# Reading an antibody interface with SycN, variant by variant

SycN is a small chaperone of the type III secretion system of Yersinia enterocolitica, here from serotype O:8 / biotype 1B. The site considered here brings helices together with a short stretch of strand and neighboring loops, and it mixes hydrophobic and polar side chains.

SycN sequence: MSWIEPIISHFCQDLGVPTSSPLSPLIQLEMAQSGTLQLEQHGATLTLWLARSLAWHRCEDAMVKALTLTAAQKSGTLPLRAGWLGESQLVLFVSLDERSLTLPLLHQAFEQLLRLQQEVLAP

Starting antibody Fv: VH: EVQLVQSGAEVKKPGSSVKVSCKASGGSNNNYGISWVRQAPGQGLEWMGAINMVFLAPNYAQKFQGRVTITADESTSTAYMELSSLRSEDTAVYYCARVVLSSRAFEYWGQGTLVTVSS VL: NFMLTQPHSVSESPGKTVTISCTRSSGSTGPLYVQWYQQRPGSAPTTVIYENSKRASGVPDRFSGSIDSSSNSASLTISGLKTEDEADYYCQSYDGSTPSFVFGGGTKLTVL

In silico complex, binder last:
């Protein structure tokens, strides 16, 4: 049970997508152009997954760029990771410790994931 | 840096609808809200509703529920507010403002759009 | 919805200090986070203070904001008052229960 449910609910409300109680362990939010944001509670960890289907001709370049950008260590950023689902879904994600979760940290995580997606897909 | 540019003034008859646009430029981050606030002559600021530009999920003030429709086009960074069944008391300046989602503050304001409802 | 109450007008002489209050209606609970906007005649509002006490970019440090949780209120304080400070000032907060943004009724500041 999750004492973090109010934090997650307020986060979704800030994005304009209120949720009902009790929250699912996996919450899925659809974006207009940036794909799908999933919030997954598992154990003492909250993982944000940002997934986006790419056209087949963009996939190889995107994967190389995602691996390059996530391998570089940056001061002040969360440890973002990249992966693929199937042949065409770019997946960017980060795991947060529930015991130290705050609403600002959750917004920071989402913003960093969106910025990384934009960087990966930039020409 | 960030600028919000609204469509021009409009004169409307009672019973009609008006649609005001608000184009955001100069920022690189699409994760923000656009809020709509009106101000009748000599009166204060009145919040009408808002939309998140990434999720395109509108939220409306109870007073305007059923008469206002807020939409957005993320690819052009433009939000729209449509107010229907206009009456003379809807005469006001309509502002859009960019919302910082985490602080719930209105960071930048558009120049305003005067809508005059008269017969 | 809660309401935010501001005095209708305040006035003070140049060089002096003025404080504009913003009180959230009784019965409302939870953290109070308040923004302040300045609106000069004929112009759009501009942001002065956000998150209770943070100044927006370009706002002189003679503008300050504070809250008093025990009285459920916020204050905008302008020291070293200048004639260009003459404007309407609005406080704003957020009601998560509805959810909605809430504005105070506005305060006309006159600099005499």
């Amino acid at each position: 049970m999750s004492w973090i449910e109010p934090i997650i609910s307020h986060f979704c409300q800030d994005l304009g997508v209120p949720t009902s109680s009790p929250l699912s362990p996996l919450i899925q939010l659809e974006m207009a152009q940036s794909g799908t944001l999933q919030l997954e509670q598992h154990g003492a960890t909250l993982t944000l997954w940002l997934a986006r289907s790419l056209a087949w001709h963009r996939c190889e370049d995107a994967m190389v760029k995602a691996l390059t950008l996530t391998a570089a260590q940056k001061s002040g950023t969360l440890p973002l990771r990249a992966g693929w689902l199937g042949e065409s879904q770019l997946v960017l994600f980060v795991s947060l410790d529930e015991r130290s979760l705050t609403l600002p940290l959750l917004h920071q995580a989402f913003e960093q994931l969106l910025r990384l997606q934009q960087e990966v897909l930039a020409p | 840096e960030v600028q919000l540019v609204q469509s021009g003034a409009e004169v409307k008859k009672p019973g009609s609808s008006v649609k005001v646009s608000c184009k955001a430029s100069g920022g690189s981050n699409n994760n923000y809200g656009i809020s709509w606030v009106r101000q009748a002559p000599g009166q204060g600021l009145e919040w009408m509703g808002a939309i998140n530009m990434v999720f395109l999920a509108p939220n409306y003030a109870q007073k305007f529920q059923g008469r206002v429709t807020i939409t957005a086009d993320e690819s052009t960074s433009t939000a729209y507010m449509e107010l229907s069944s206009l009456r003379s008391e809807d005469t006001a300046v309509y502002y859009c403002a960019r919302v910082v989602l985490s602080s719930r503050a209105f960071e930048y304001w558009g120049q305003g759009t005067l809508v005059t409802v008269s017969s | 919805n809660f309401m935010l109450t501001q005095p209708h007008s305040v006035s003070e002489s140049p060089g002096k200090t003025v404080t504009i209050s913003c009180t959230r209606s009784s019965g409302s609970t939870g953290p109070l986070y308040v923004q302040w906007y300045q609106q000069r005649p004929g112009s759009a509002p501009t942001t002065v203070i956000y998150e209770n006490s943070k100044r927006a970019s370009g706002v002189p440090d003679r503008f300050s904001g504070s809250i008093d949780s025990s009285s459920n209120s916020a204050s905008l304080t302008i020291s070293g008052l200048k004639t260009e400070d003459e404007a309407d000032y609005y406080c704003q907060s957020y009601d998560g229960s509805t959810p909605s943004f809430v504005f105070g009724g506005g305060t006309k500041l006159t600099v005499l």

Antibody residues are marked HC (heavy chain) or LC (light chain), and unmarked residues belong to SycN. Numbering runs sequentially along each chain and follows no antibody scheme. Every structure, gain, loss and neutral effect described here was computed, not measured. Each variant was built on the running best, initially the starting design, for which no reliable binding pose could be modelled.

## 1. HC Phe55 to Leu

This replacement put a smaller aliphatic side chain in place of an aromatic ring in CDR-H2, one of the antigen-binding loops. Without a reliable pose, HC Phe55 had no assignable contacts. The variant was predicted to be just as poor as the start and was dropped. Its placement on SycN also remained uncertain, so it said little about leucine here.

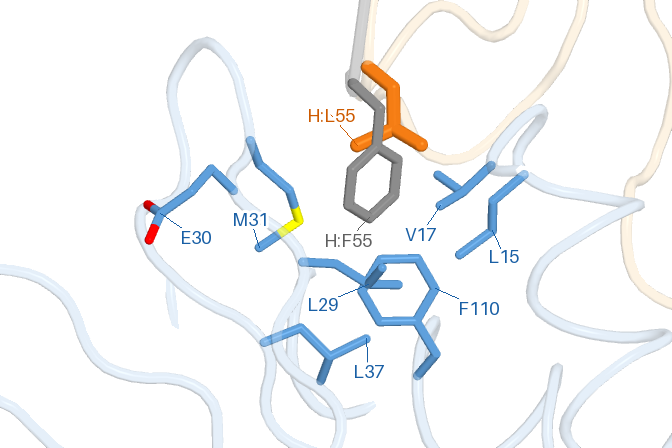
HC Phe55 (gray) to Leu (orange), with SycN residues including Leu15, Val17, Leu29 and Met31 in blue. Only one of the repeated predictions is pictured each time, with dashes for its possible hydrogen bonds; the text counts only contacts that most of the models share.

## 2. HC Asn29 to Ser

In CDR-H1, HC Asn29, whose partners were likewise unknown, became a shorter polar serine. Predicted stability hardly moved, and the start remained the running best. There was still no dependable pose to interpret.

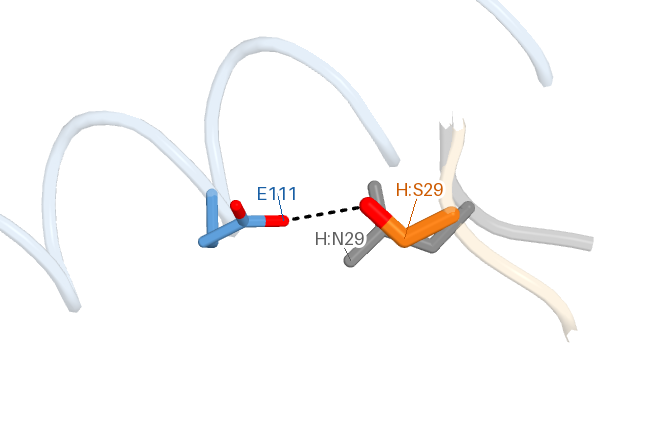
HC Asn29 to Ser, shown with SycN Glu111.

## 3. HC Ser102 to His

An imidazole ring replaced the small hydroxyl of HC Ser102 in CDR-H3, another residue without defined contacts. The prediction was as weak as before, and histidine was not kept. The added bulk left the antibody's position unresolved.

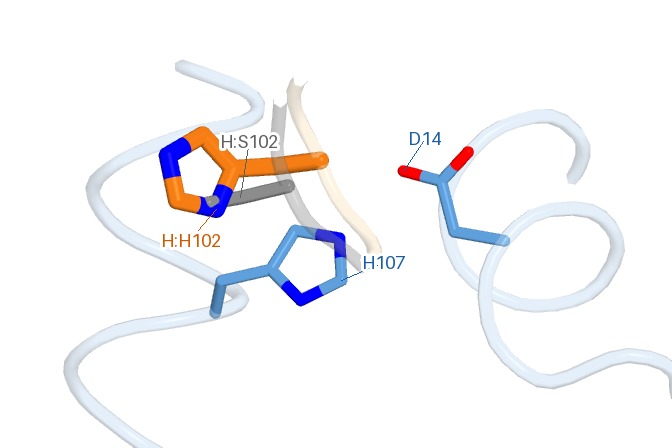
HC Ser102 to His, shown with SycN Asp14 and His107.

## 4. HC Asn52 to Thr

HC Asn52 in CDR-H2, also without known partners, became threonine. This single replacement was predicted to stabilize the complex greatly, and the variant became the running best.

The antibody now had a well-defined pose, in which HC Thr52 hydrogen-bonded to the backbone of SycN Leu15 and packed against the same residue. Threonine carries a hydroxyl and a methyl on one branched carbon, which probably let it satisfy a backbone group and cover a hydrophobic neighbor within a small space.

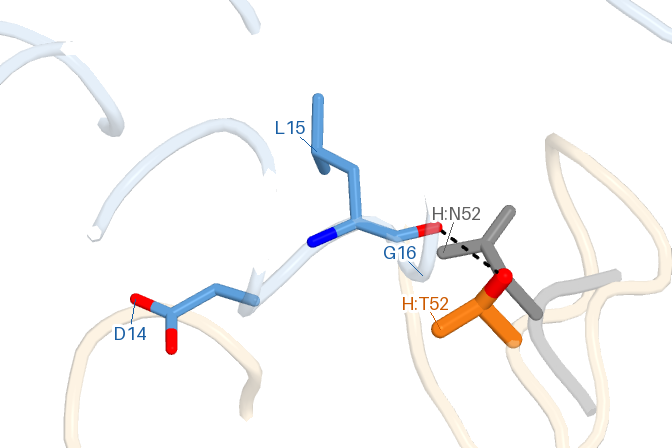
HC Asn52 to Thr, shown with SycN Asp14, Leu15 and Gly16.

## 5. HC Asn29 to Glu, HC Thr52 to Val and HC Phe55 to Leu

Glutamate, valine and leucine entered together at HC positions 29, 52 and 55. Previously, HC Asn29 had hydrogen-bonded to Glu111, HC Thr52 had engaged Leu15, and HC Phe55 had lain against Leu15, Val17, Leu29, Glu30 and Met31. The combination was predicted to destabilize the complex severely and was discarded.

The defined pose was lost. Valine resembles threonine in shape but cannot make its hydrogen bond, and glutamate may have been repelled by Glu111. Both explanations are plausible, but neither can be separated from the effect of the leucine.

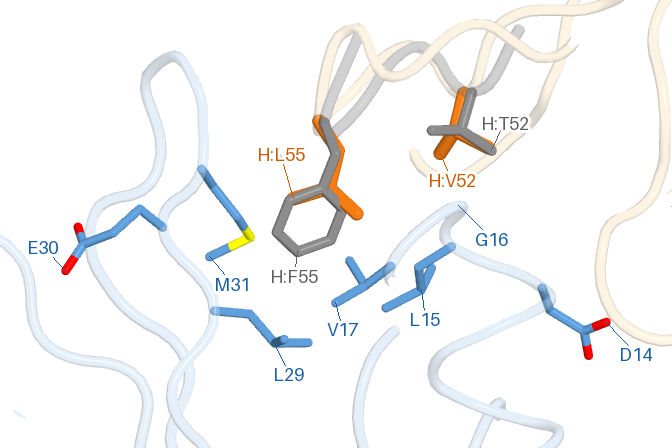
HC Phe55 to Leu and HC Thr52 to Val, shown with SycN Leu15, Gly16, Val17, Leu29 and Met31.

## 6. HC Phe55 to Ile

Isoleucine replaced HC Phe55, whose ring spanned Leu15, Val17 and the stretch from Leu29 to Met31. The change was predicted to stabilize the complex and was carried forward.

HC Ile55 touched only Leu15, Val17 and Met31. However, HC Val54 gained packing against Leu15 and Phe110, and the backbone of framework residue HC Glu74 hydrogen-bonded to Gln33. The smaller side chain may have let its neighbors settle closer in this particular design.

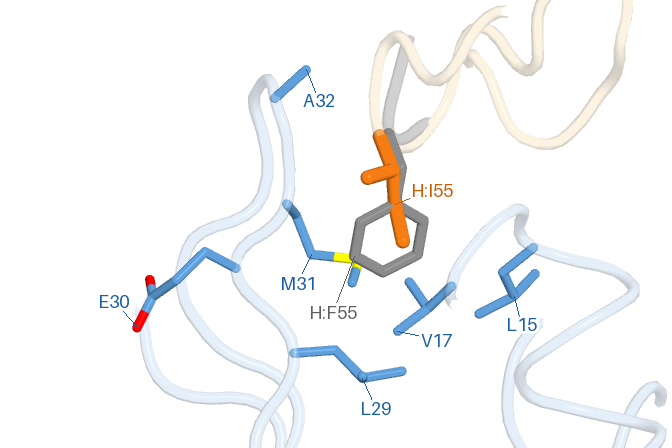
HC Phe55 to Ile, shown with SycN Leu15, Val17, Leu29 and Met31.

## 7. HC Asn30 to Leu and HC Val54 to Phe

HC Asn30 became leucine while HC Val54 became phenylalanine. The asparagine had only grazed Ala32, Gln33 and Ser34, whereas the valine had contacted Leu15 and Phe110 and shared a backbone-to-backbone hydrogen bond with Ala32. A large destabilization was predicted, so the running best stood.

The antibody could no longer be placed reliably. A phenyl ring may have been too bulky for the valine's space, although the leucine could also have been responsible.

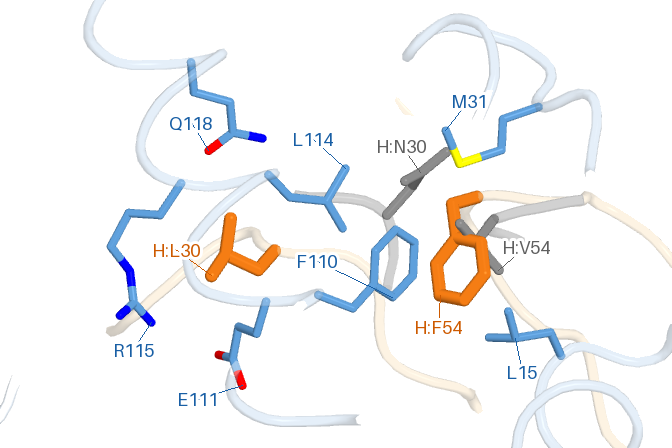
HC Val54 to Phe and HC Asn30 to Leu, shown with SycN Leu15, Met31, Phe110 and Leu114.

## 8. HC Asn31 to Tyr and LC Gly96 to Tyr

Tyrosines replaced HC Asn31 in CDR-H1 and LC Gly96 in CDR-L3. The asparagine had touched Phe110 and Leu114 and hydrogen-bonded to Glu111, while the glycine backbone had bonded to Gln13. Together the replacements were predicted to stabilize the complex, and both joined the running best.

HC Tyr31 lay against Leu15, His107, Phe110, Glu111 and Leu114, with a hydrogen bond to His107. LC Tyr96 covered His10, Gln13 and Asp14, hydrogen-bonding to the last. HC Arg104 gained a bond to the Asp14 backbone, while HC Val54 lost Leu15 and HC Glu74 lost its bond to Gln33. A broad ring with a polar tip plausibly suited these mixed helical surfaces, but neither tyrosine could be credited alone.

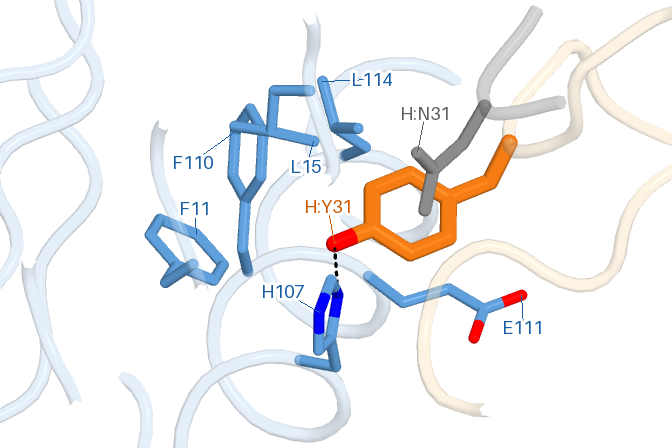
HC Asn31 to Tyr, shown with SycN Leu15, His107, Phe110, Glu111 and Leu114.

## 9. HC Ser102 to Arg

HC Ser102, which rested against His107, became a long, positively charged arginine. The predicted effect was about neutral, and serine stayed. Arginine reached Pro104 as well as His107 but formed no salt bridge, so its extra packing may have only offset the cost of ordering a flexible side chain.

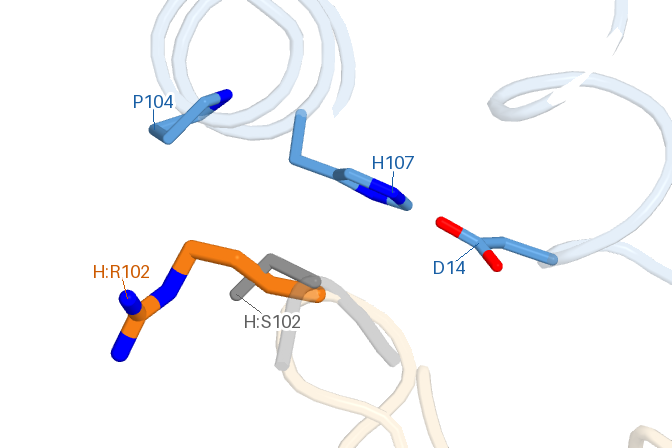
HC Ser102 to Arg, shown with SycN Asp14, Pro104 and His107.

## 10. HC Ile55 to Phe, HC Ser102 to Arg and HC Arg104 to Lys

This variant combined phenylalanine at HC position 55 with arginine and lysine at HC positions 102 and 104 in CDR-H3. HC Ile55 had touched Leu15 and Met31, and HC Ser102 had touched His107. HC Arg104 had held Asp14 through packing, a salt bridge and a hydrogen bond to its backbone. The set was predicted to stabilize the complex slightly, and all three were kept.

HC Phe55 added Val17, Leu29, Glu30 and Phe110 to the isoleucine's partners, and HC Arg102 reached Pro104. HC Lys104 retained the packing and salt bridge without the backbone bond, while HC Leu56 lost contact with Ala32. The source of the gain was unclear, since phenylalanine had earlier trailed isoleucine and HC Arg102 alone had been neutral.

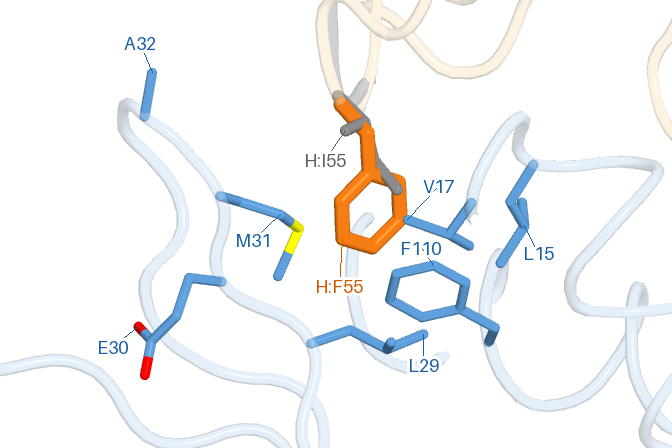
HC Ile55 to Phe, shown with SycN Leu15, Val17, Leu29, Met31 and Phe110.

## 11. LC Tyr96 to Ser

Serine replaced LC Tyr96, which had covered His10, Gln13 and Asp14 and hydrogen-bonded to Asp14. The complex was predicted to be about equally stable, and the running best kept tyrosine.

LC Ser96 bonded to Gln13 through its backbone, as glycine had. HC Tyr31 gained packing against His107 and HC Arg102 against Leu103, while HC Lys104 lost its packing against Asp14. Either these shifts compensated, or the ring contributed less than its contacts suggested.

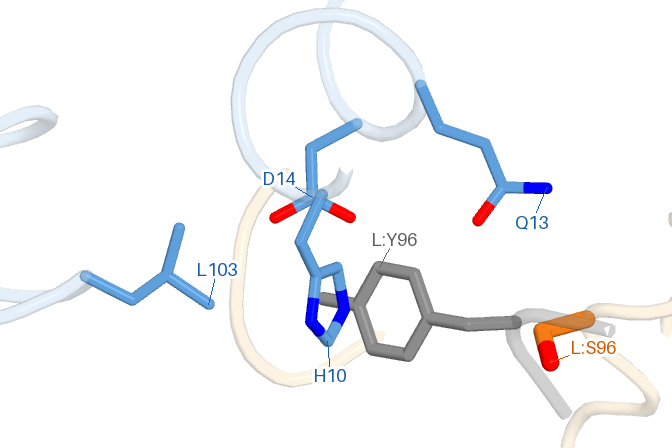
LC Tyr96 to Ser, shown with SycN His10, Gln13, Asp14 and Leu103.

## 12. HC Phe55 to Met

HC Phe55, then touching Leu15, Val17, Leu29, Glu30, Met31 and Phe110, became methionine. A slight stabilization was predicted, making this the running best.

HC Met55 kept Leu15, Val17, Leu29 and Met31, and the backbone of HC Ser28 gained a hydrogen bond to Gln118. Flexible methionine may have adapted to the hydrophobic patch a little more easily than a rigid ring.

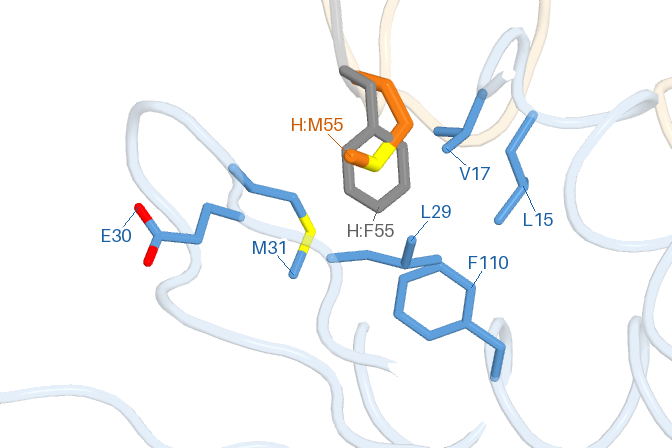
HC Phe55 to Met, shown with SycN Leu15, Val17, Leu29 and Met31.

## 13. HC Met55 to Phe and LC Pro99 to Ser

HC Met55 returned to phenylalanine, and LC Pro99 in CDR-L3 became serine. The methionine had sat against Leu15, Val17, Leu29 and Met31, while the proline had merely brushed Gln13. The pair was predicted neither to stabilize nor to destabilize the complex appreciably, and was not adopted.

The ring regained Glu30 and Phe110. Both LC Ser99 and the LC Tyr96 backbone hydrogen-bonded to Gln13, but HC Ser28 lost its bond to Gln118. Small gains and losses may have cancelled.

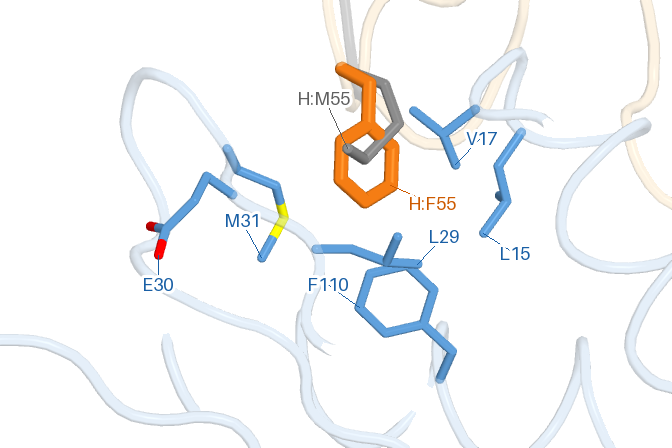
HC Met55 to Phe, shown with SycN Leu15, Val17, Glu30, Met31 and Phe110.

## 14. HC Arg102 to Thr

Threonine replaced HC Arg102, which had leaned against Pro104 and His107. Predicted stability was essentially unchanged, so arginine remained. HC Thr102 touched only His107, and the bond from HC Ser28 to Gln118 disappeared. As with serine, the result suggested that length and charge mattered little here.

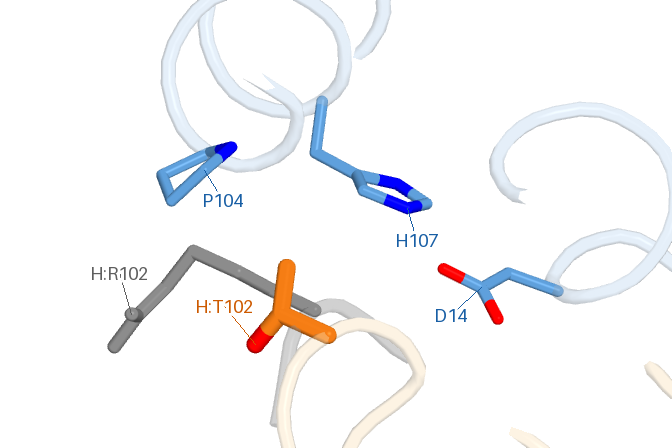
HC Arg102 to Thr, shown with SycN Asp14, Pro104 and His107.

## 15. HC Tyr31 to Val

Valine replaced HC Tyr31, which had contacted Leu15, Phe110, Glu111 and Leu114 and hydrogen-bonded to His107. Little change in stability was predicted, and tyrosine was retained.

HC Val31 only skimmed Phe110 and Leu114. HC Val54 traded Phe110 for Met31 and a backbone bond with Ala32, and HC Met55 gained Glu30, while HC Ser28 lost Gln118 and HC Arg102 lost Pro104. Adjustment of CDR-H2 may have made up for the missing ring.

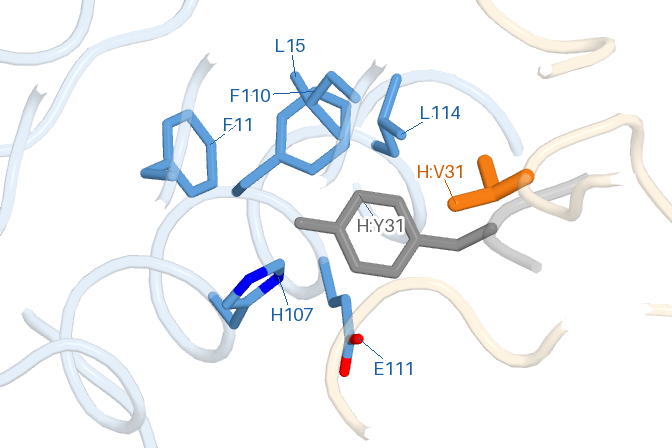
HC Tyr31 to Val, shown with SycN Leu15, His107, Phe110 and Leu114.

## The resulting design

Variant 12 was the overall best, with a confidently modelled interface and a complex predicted to be far more stable than the start's. It differed from the start by HC Tyr31, HC Thr52, HC Met55, HC Arg102, HC Lys104 and LC Tyr96.

Final Fv: VH: EVQLVQSGAEVKKPGSSVKVSCKASGGSNNYYGISWVRQAPGQGLEWMGAITMVMLAPNYAQKFQGRVTITADESTSTAYMELSSLRSEDTAVYYCARVVLRSKAFEYWGQGTLVTVSS VL: NFMLTQPHSVSESPGKTVTISCTRSSGSTGPLYVQWYQQRPGSAPTTVIYENSKRASGVPDRFSGSIDSSSNSASLTISGLKTEDEADYYCQSYDYSTPSFVFGGGTKLTVL

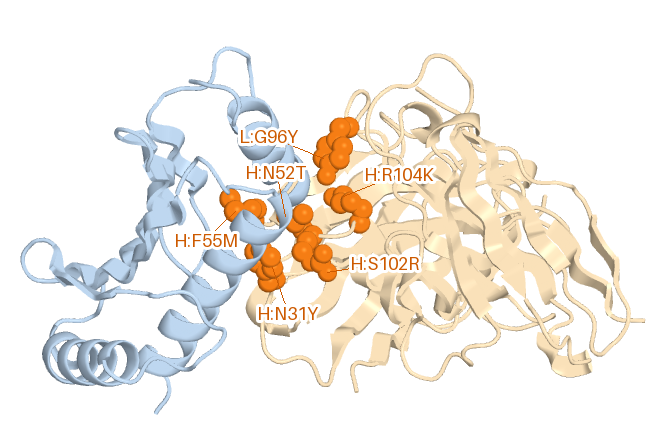
The whole final complex, with SycN in pale blue, the antibody in pale orange and side chains that differ from the start as orange spheres.

## What SycN wants from a binder

The predictions favored an interface built around SycN Leu15. The clearest preference was for threonine at HC position 52, which offered both a hydrogen bond to the target backbone and close packing. HC position 55 suited a hydrophobic side chain against Leu15, Val17, Leu29 and Met31. Methionine and isoleucine each beat phenylalanine as single replacements, despite the ring's wider reach.

Around that center, the favored designs had a small hydrophobic residue at HC position 54 and a positive charge at HC position 104, beside Asp14. Tyrosines at HC position 31 and LC position 96 helped as a pair, yet either could be exchanged for a smaller residue at little predicted cost. HC position 102 accepted serine, threonine or arginine.

The predictions argued against removing the hydroxyl at HC position 52, placing an acid near Glu111 or enlarging HC Val54, although each warning came from combined replacements and remains an inference.